Residue-level notes on a minibinder for a phage-type head-tail joining protein

The target was a head-tail joining protein from Jeongeupia, shown here possibly as a single domain of the full protein. Proteins of this family help connect the head and tail of a phage particle. The binder was a 90-residue minibinder built mostly from helices.

Target sequence: MGSPADRHLYGSLRSLLRTFGEPAVLDDGTVIRVLFDAPVKLEGLPGGISLVDNLPTARYRLADLPAGTTTLHRRLITLRGQTWLVANVEPGDDGTERAQLGVRS
Starting binder sequence: SYEEEEKKAKKEMIKQLKDLLKDILKELKKIFKGSKKRKKKLKKLDKALKKALKKADEAESIDDVRDIMNKVINYLFDFLNEVSEEEEEN

Predicted complex (target, then binder):
């Protein structure tokens, strides 16, 4: 069981997420706030291939999800002017979910 | 001008981030007092946060500062989650 200080720190981090997160629109029109993180893409050497090791991610508070919704896995979200598929999720005991975002064409 | 307003917004965002990180580090120092292992991890965290803040100060746009801020906050979630998992294993 975490200490009271640990619960306070997680509460503070969730508050930072709400304060500094940017709007994402769910496929039902609900607006939530997310921390978007797009990893740096690396180009290969001459004759190599472009490698994208990590998909972009979005982290959001589970408390912000619509009633009856426990995960955004396989849902669509619109963020930074683009529609993304939530391809995978990392549920955490920290009250957030971190989604790996797939690009739609 | 647009450029002056963006510079103002950028500076304010960095100030808010610095203040919040200072508070979080203060709380972590209290919690980790008595554990050499966790104090070592806290030093690594402090170094990483200072590096991120330097990059934010050097960034030319508010969008770049936002990207750095997002990485910092995600890093803090991952840091606390890692520390909590180590507690369960011990």

The site on the target combined a helical surface with the strands and loops beside it. The helical part offered a greasy strip, L9, L13, L16, L17 and F20, edged by polar or charged residues such as D6, Y10 and R14. The neighboring part carried charges: E22, D37, R59, R80, D94 and R98. In the starting binder, helix 1 lay against the greasy strip. Helix 3 did most of the remaining work, with F77 packed among L13, L17 and R59, and with K71, D67 and D78 paired to target residues of opposite charge.

Both the structures and the binding outcomes below were computed by a prediction model, not measured. Each mutant was compared with the parent sequence, meaning the best design up to that point.

1. The first mutant carried R66H, N74A and S84H, all on helix 3 of the binder. Predicted affinity class for this mutant: severely compromised. In the parent sequence, R66 hydrogen-bonded to the backbone of the target's F20, N74 to R59 and S84 to Y10. All three bonds disappeared, leaving only marginal contacts. For N74A a likely reason was that alanine has no polar side-chain group with which to hold R59. The shares of the three mutations could not be separated, and the parent sequence stayed in place.

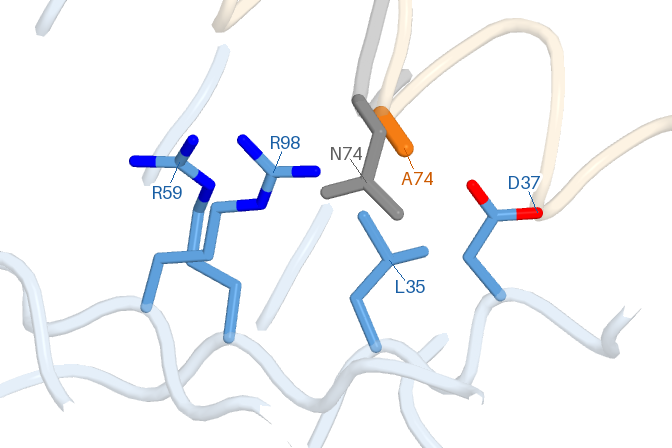
Close-up of N74A, with the old side chain in gray, the new one in orange, and target residues L35, D37, R59 and R98 in blue. In every panel, a dashed line is a polar contact in that particular model; a bond that most other predictions lack is treated as absent in the text.

2. The next mutant combined N70M and K71E, neighbors on helix 3. Judged against the parent sequence, its predicted hold on the target was far looser. N70 had packed on the target's L35 and F36 and hydrogen-bonded to the backbone of F36, while K71 had formed a salt bridge with D37. The model found no dependable placement for the mutant, so its new contacts could not be read. K71E probably hurt, since it set a negative charge where the partner was also negative. The parent sequence was kept.

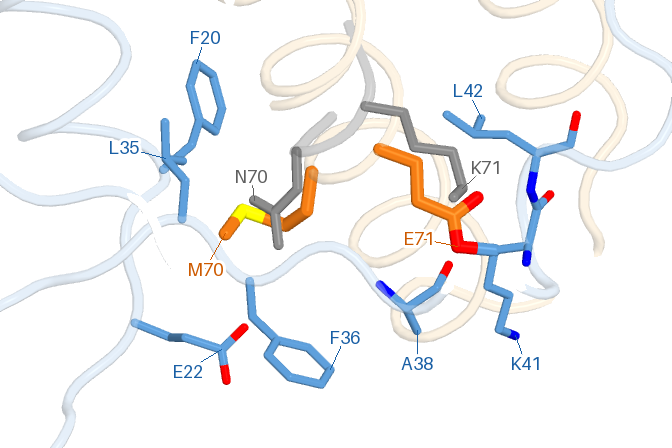
Close-up of N70M and K71E, with target residues F20, E22, L35, F36, A38, K41 and L42.

3. This mutant carried D67P, F77W and D78Y on helix 3. Mutant vs. the parent sequence, as predicted: weaker. W77 kept all the target contacts of F77 and added Y10 and a hydrogen bond to D94. The two aspartates fared differently: D67 had paired with R80, and D78 with R59 and R98, and these salt bridges were gone. P67 touched nothing steadily, and Y78 packed on I49 instead. The loss of two negative charges facing arginines was the likeliest cause, so the result said little against tryptophan itself. The parent sequence was unchanged.

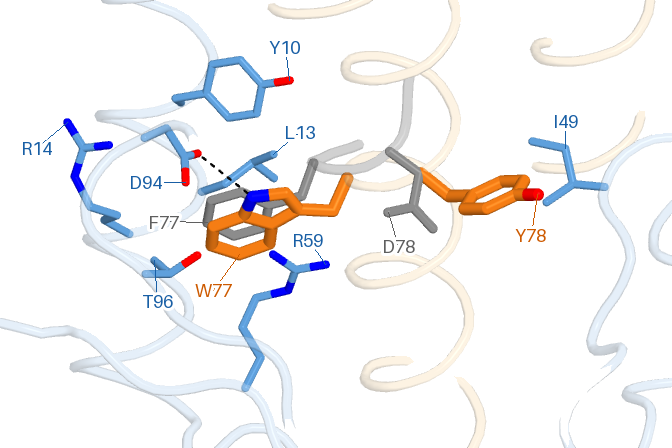
Close-up of F77W and D78Y, with target residues Y10, L13, R14, I49, R59, D94 and T96.

4. Here E27R on helix 1 was joined by M69P and K71N on helix 3. With these mutations, the binder was predicted to bind less tightly. R27 still packed on the target's L9 and added H8, and P69 still packed on F20. N71, however, only grazed D37, where K71 had made a salt bridge. Asparagine is polar but uncharged, which plausibly explained part of the loss. Q16 also lost its packing on F20. The parent sequence was carried on.

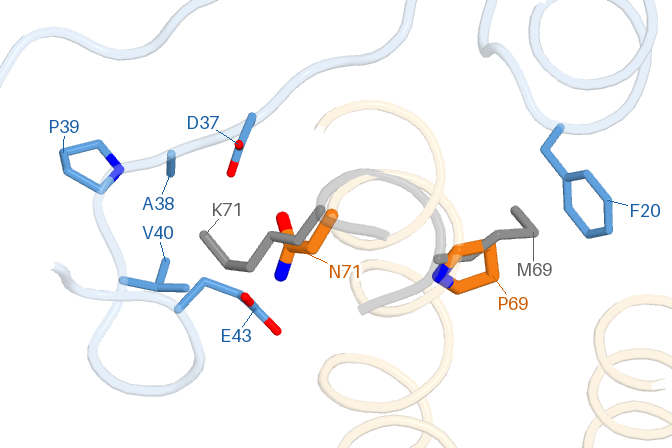
Close-up of K71N and M69P, with target residues F20, D37, A38, P39, V40 and E43.

5. The mutant contained K71S, N74K and L80F, all on helix 3. Predicted affinity class: severely compromised. The parent residues had each held something: K71 the charge of D37, N74 a hydrogen bond to R59 along with packing on R98, and L80 the greasy contacts with L9, Y10 and L13. No reliable pose emerged for the mutant. N74K probably contributed, because it brought a positive charge toward two target arginines. The effect of L80F could not be judged in this company, and the parent sequence remained.

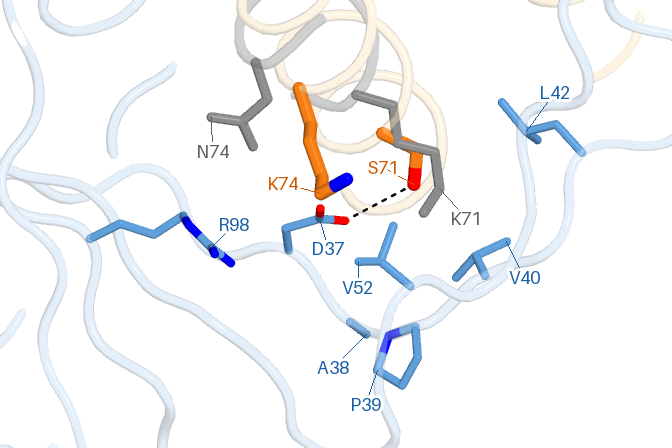
Close-up of K71S and N74K, with target residues D37, A38, P39, V40, L42, V52 and R98.

6. Two mutations came together, I24Y on helix 1 and D63N at the start of helix 3. Judged against the parent sequence, the mutant's predicted hold on the target was firmer. I24 had made only slight contact with the target's L9, L13 and L16. Y24 packed on L9, S12 and L13, and its side chain hydrogen-bonded to the backbone of L9. Residue 63 made no steady contact before or after, so the visible gain lay at position 24. The larger aromatic ring, with its polar hydroxyl, probably suited this mixed surface. This mutant became the new parent sequence.

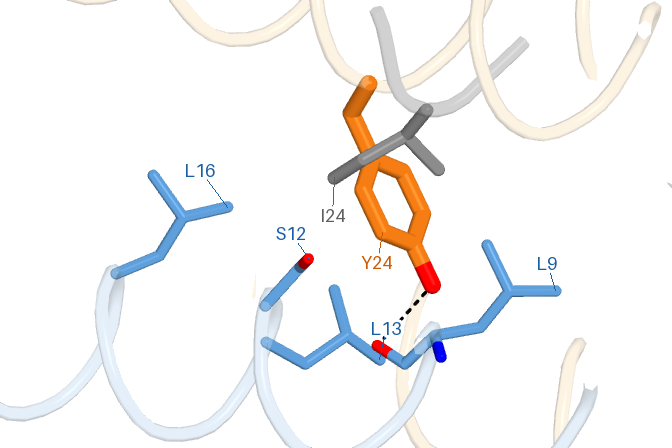
Close-up of I24Y, with target residues L9, S12, L13 and L16.

7. The mutations were Q16E on helix 1, with N74D and F77I on helix 3. Mutant vs. the parent sequence, as predicted: far weaker. Q16 had packed on the target's F20, and N74 had packed on L35 and hydrogen-bonded to R59. F77 had touched L13, R14, L17, R59, D94 and T96. The mutant had no trustworthy placement, so no replacement contacts could be described. Isoleucine is smaller than phenylalanine and not aromatic, which may have left that broad pocket poorly filled. The three effects remained tangled, and the parent sequence stood.

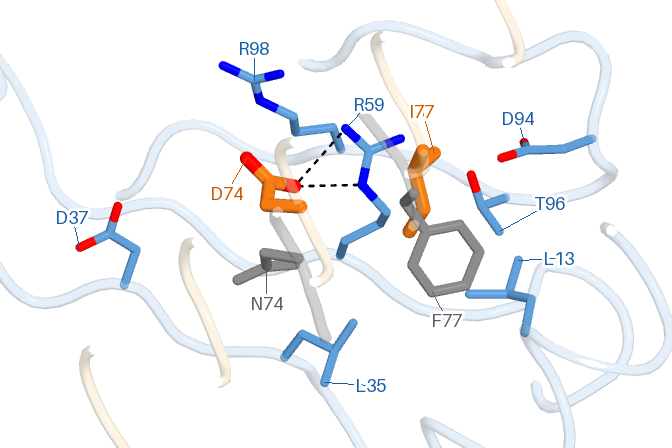
Close-up of F77I and N74D, with target residues L13, L35, D37, R59, D94, T96 and R98.

8. This mutant had L20E and I31Y on helix 1 and R38I on helix 2. With these mutations, the binder was expected to bind more tightly. E20 still packed on the target's L16 and F20. Y31 kept the packing of I31 on A5 and L9 and added hydrogen bonds to S3 and D6. R38 had only brushed D6, and I38 had no steady contact. Tyrosine's hydroxyl, absent from isoleucine, plausibly helped at the polar rim, though the gain belonged to the group. The mutant became the parent sequence.

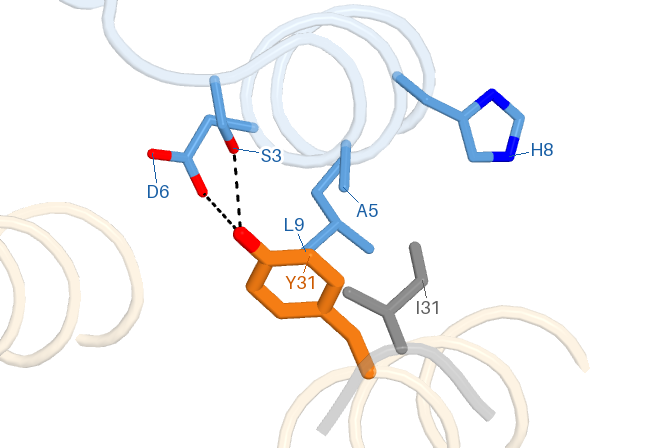
Close-up of I31Y, with target residues S3, A5, D6, H8 and L9.

9. L17F on helix 1 was combined with R66Y and N81P on helix 3. Predicted affinity class: improved. F17 packed on the target's F20, as L17 had. R66 by this stage packed on E22, and Y66 covered both G21 and E22. N81 had hydrogen-bonded to Y10 and D94, but P81 barely met Y10, so the mutant did better despite that loss. Elsewhere N63 came to pack on R80. The added aromatic surface near F20 was a reasonable explanation, but no single mutation could claim the credit. The mutant was carried forward as the parent sequence.

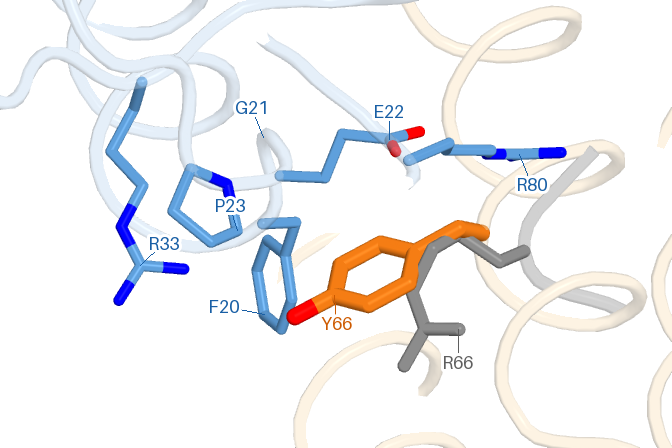
Close-up of R66Y, with target residues F20, G21, E22, P23, R33 and R80.

10. The mutant carried F17Y and Y24I on helix 1 and D78N on helix 3. Judged against the parent sequence, its predicted hold was far looser. Y17 still packed on the target's F20. I24 kept S12, L13 and L16 but lost L9, and N78 scarcely reached R59, with which D78 had made a salt bridge. The loss of that negative charge probably mattered, as may the smaller, nonaromatic side chain at 24. Packing of M69 on F20 also vanished. The parent sequence was retained.

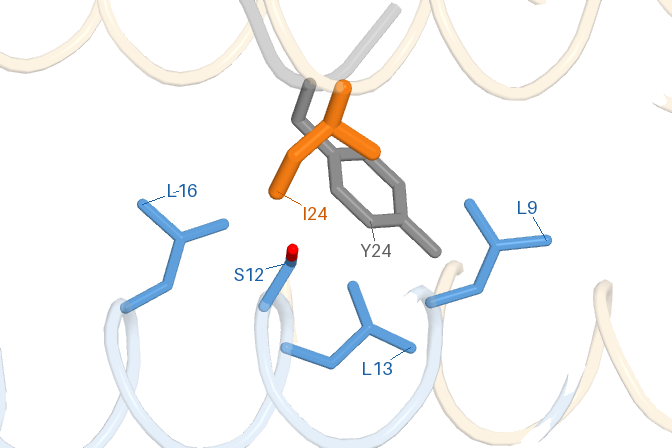
Close-up of Y24I, with target residues L9, S12, L13 and L16.

11. Three helix 3 mutations were made together: D67M, N70L and P81E. Mutant vs. the parent sequence, as predicted: far weaker. M67 packed on the target's F36 but gave up the salt bridge of D67 with R80. L70 also packed on F36, while the contacts of N70 with E22 and L35 and its bond to the backbone of F36 were lost. E81 gained a hydrogen bond from its own backbone to Y10. An uncharged methionine could not pair with R80, a likely part of the cost. The parent sequence did not change.

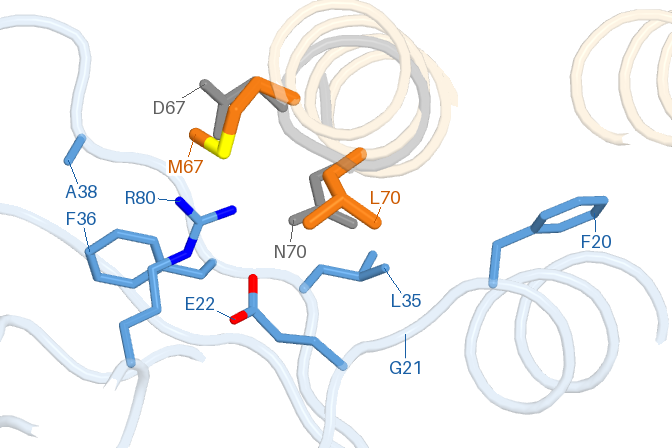
Close-up of N70L and D67M, with target residues F20, G21, E22, L35, F36, A38 and R80.

12. This mutant held D67N, D78V and L80F, again on helix 3. With these mutations, the binder was predicted to bind less tightly. N67 kept a hydrogen bond to the target's R80 but no salt bridge, and V78 lost R59 altogether. F80 packed on L9 and Y10 and added D6, so the larger ring did find contacts. The probable weakness was again the missing negative charge opposite the arginines. S84 also lost its hydrogen bond to D6. The parent sequence was kept.

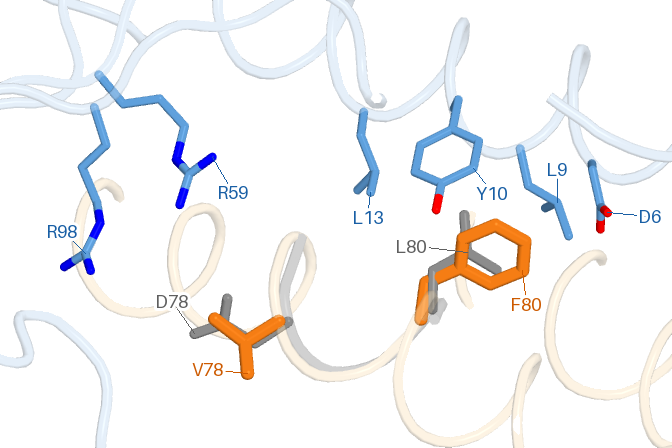
Close-up of L80F and D78V, with target residues D6, L9, Y10, L13, R59 and R98.

13. E20D and L28I on helix 1 were paired with L80Q on helix 3. Predicted affinity class: compromised. D20 still packed on the target's F20, and I28 packed on L9, which L28 had only skimmed. Q80 kept L9 and Y10 and gained a hydrogen bond to D6. Y24, though, lost its packing on S12 and L16. Swapping a greasy side chain for a polar one beside L9 may have carried a cost that the listed contacts did not show. The parent sequence held its place.

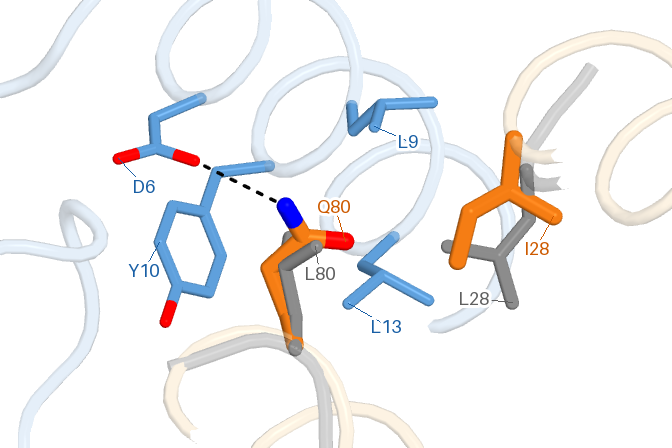
Close-up of L80Q and L28I, with target residues D6, L9, Y10 and L13.

14. The mutations were L28F on helix 1, with L80I and E88D on helix 3. Judged against the parent sequence, the mutant's predicted hold was neither firmer nor looser. F28 packed on the target's L9, and I80 kept L9 and Y10 while adding L13. Residue 88 had no steady contact in either form. All the changes preserved the character of the side chain, greasy for greasy and acid for acid, which fits a neutral result. The extra contacts brought no predicted gain, and the parent sequence stayed.

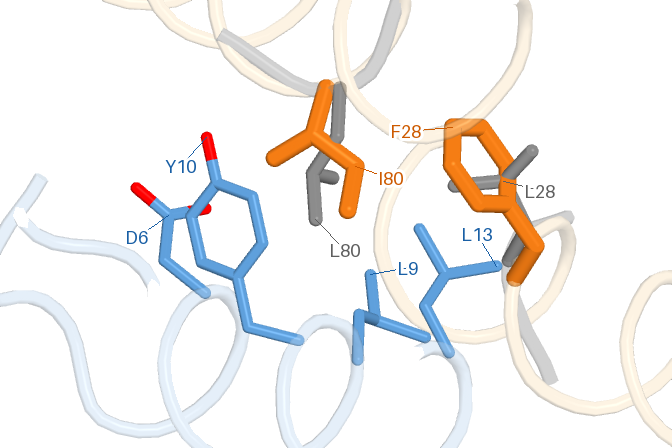
Close-up of L80I and L28F, with target residues D6, L9, Y10 and L13.

15. Here E27F on helix 1 met F77V and D78P on helix 3. Mutant vs. the parent sequence, as predicted: far weaker. F27 packed on the target's D6, R7, Y10 and G11, but the whole binder shifted on the surface. V77 kept only L13 and R59 of the wide set that F77 had touched, and P78 lost the salt bridge with R59. Valine is much smaller than phenylalanine, so it probably left the pocket underfilled. The shift blurred any finer accounting. The parent sequence was unchanged.

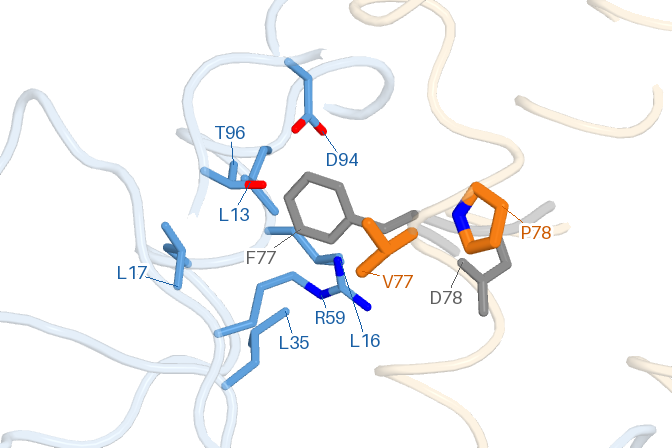
Close-up of F77V and D78P, with target residues L13, L16, L17, L35, R59, D94 and T96.

16. F17Y on helix 1 was combined with Y66F and L80V on helix 3. With these mutations, the binder was expected to bind far less tightly. Y17 still packed on the target's F20, and V80 still packed on L9 and Y10. F66 kept E22 but lost G21. M69 let go of F20, and F77 let go of R14. These were modest changes beside so large a predicted drop, and the contacts did not fully explain it. The parent sequence was carried on.

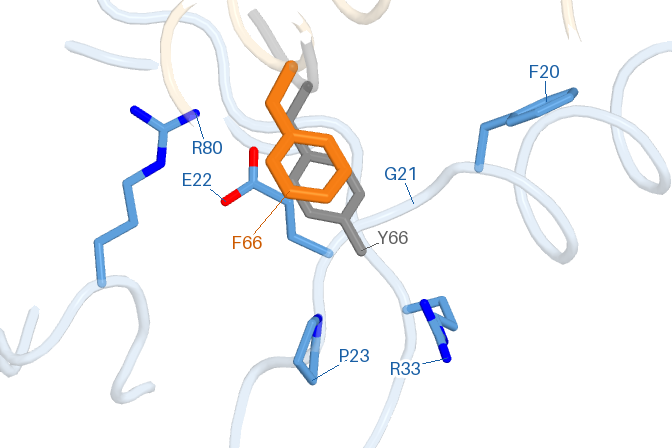
Close-up of Y66F, with target residues F20, G21, E22, P23, R33 and R80.

17. The mutant carried I73Q, N74D and L76V on helix 3. Predicted affinity class: severely compromised. I73 had packed on the target's L16 and L35, L76 on L13, and N74 on L35 with a hydrogen bond to R59. No confident arrangement was found for the mutant. Glutamine is polar, so it was probably a poor match for the greasy pair L16 and L35. How much the other two mutations added was unclear. The parent sequence remained.

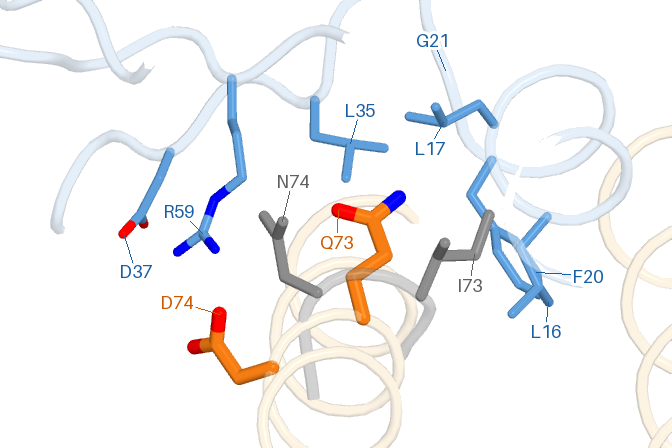
Close-up of I73Q and N74D, with target residues L16, L17, F20, G21, L35, D37 and R59.

18. F17L and E27K on helix 1 were joined by N70R on helix 3. Judged against the parent sequence, the mutant's predicted hold was looser. L17 lost steady contact with the target's F20. K27 packed on L9 and hydrogen-bonded to S12. R70 gained a salt bridge with E22 and a hydrogen bond to the backbone of F20, yet it also sat near R80, another positive charge. That repulsion may have offset part of the gain. The parent sequence was kept.

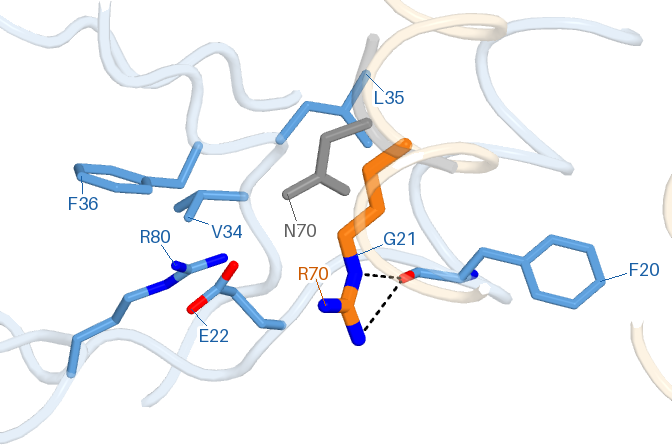
Close-up of N70R, with target residues F20, G21, E22, V34, L35, F36 and R80.

19. This mutant had A48K on helix 2, S61T in a loop and N70A on helix 3. Mutant vs. the parent sequence, as predicted: stronger. Positions 48 and 61 made no steady contact before or after. A70 kept the packing on the target's L35 but dropped the hydrogen bonds of N70 to E22 and to the backbone of F36. The contacts therefore did not explain the gain. Alanine's small size may have eased a crowded spot, but the other two mutations could not be ruled out. This mutant replaced the parent sequence.

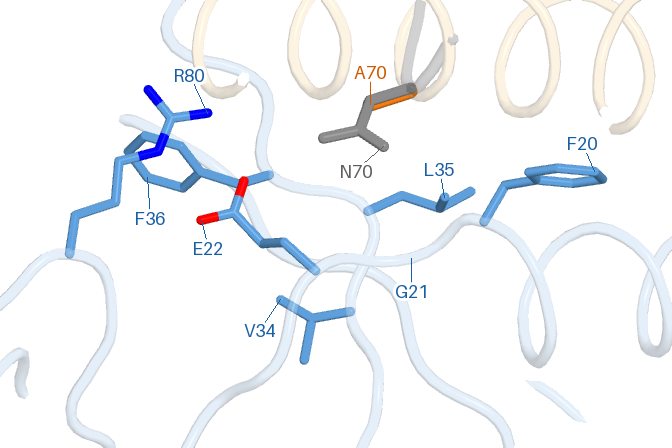
Close-up of N70A, with target residues F20, G21, E22, V34, L35, F36 and R80.

The last mutant was the best design overall, and its predicted binding was far stronger than that of the starting binder.

Final binder sequence: SYEEEEKKAKKEMIKQFKDELKDYLKELKKYFKGSKKIKKKLKKLDKKLKKALKKADEAETINDVYDIMAKVINYLFDFLPEVSEEEEEN

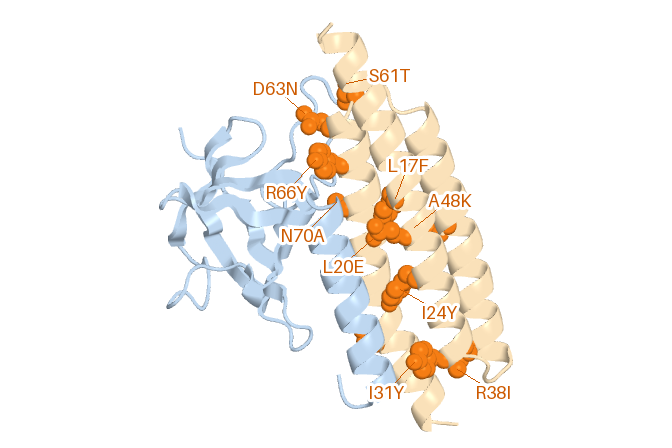
The whole final complex, with the target in pale blue, the binder in pale orange, and the side chains that differ from the start as orange spheres.

What this target wanted from a binder, according to the predictions, was a greasy and aromatic core framed by well-matched charges. On helix 1, they favored aromatic residues at 17, 24 and 31, facing F20, the L9 to L16 strip, and A5 with L9. Y24 had the clearest support, since its partner mutation touched nothing. On helix 3, F77 was the central anchor. Isoleucine and valine there came with large predicted losses, while tryptophan kept the contacts but was never tested alone. I73 and L76 supplied further greasy packing. Position 80 tolerated isoleucine in a neutral mutant, whereas its phenylalanine, glutamine and valine versions all appeared in weaker ones.

Charge mattered around that core. The predictions favored a positive K71 opposite D37 and negative D67 and D78 opposite R80 and R59; every mutant that changed one of these three was weaker, though always alongside other mutations. N74 was best left as asparagine, near R59 and L35. At 66, tyrosine was favored beside G21 and E22, and at 70 small alanine fared better than methionine, leucine or arginine, again in mixed company.

The predictions advised against removing or reversing the paired charges, shrinking F77, or placing a polar side chain at I73. They also warned against counting contacts alone: some mutants gained contacts and weakened, while the final one lost hydrogen bonds and improved.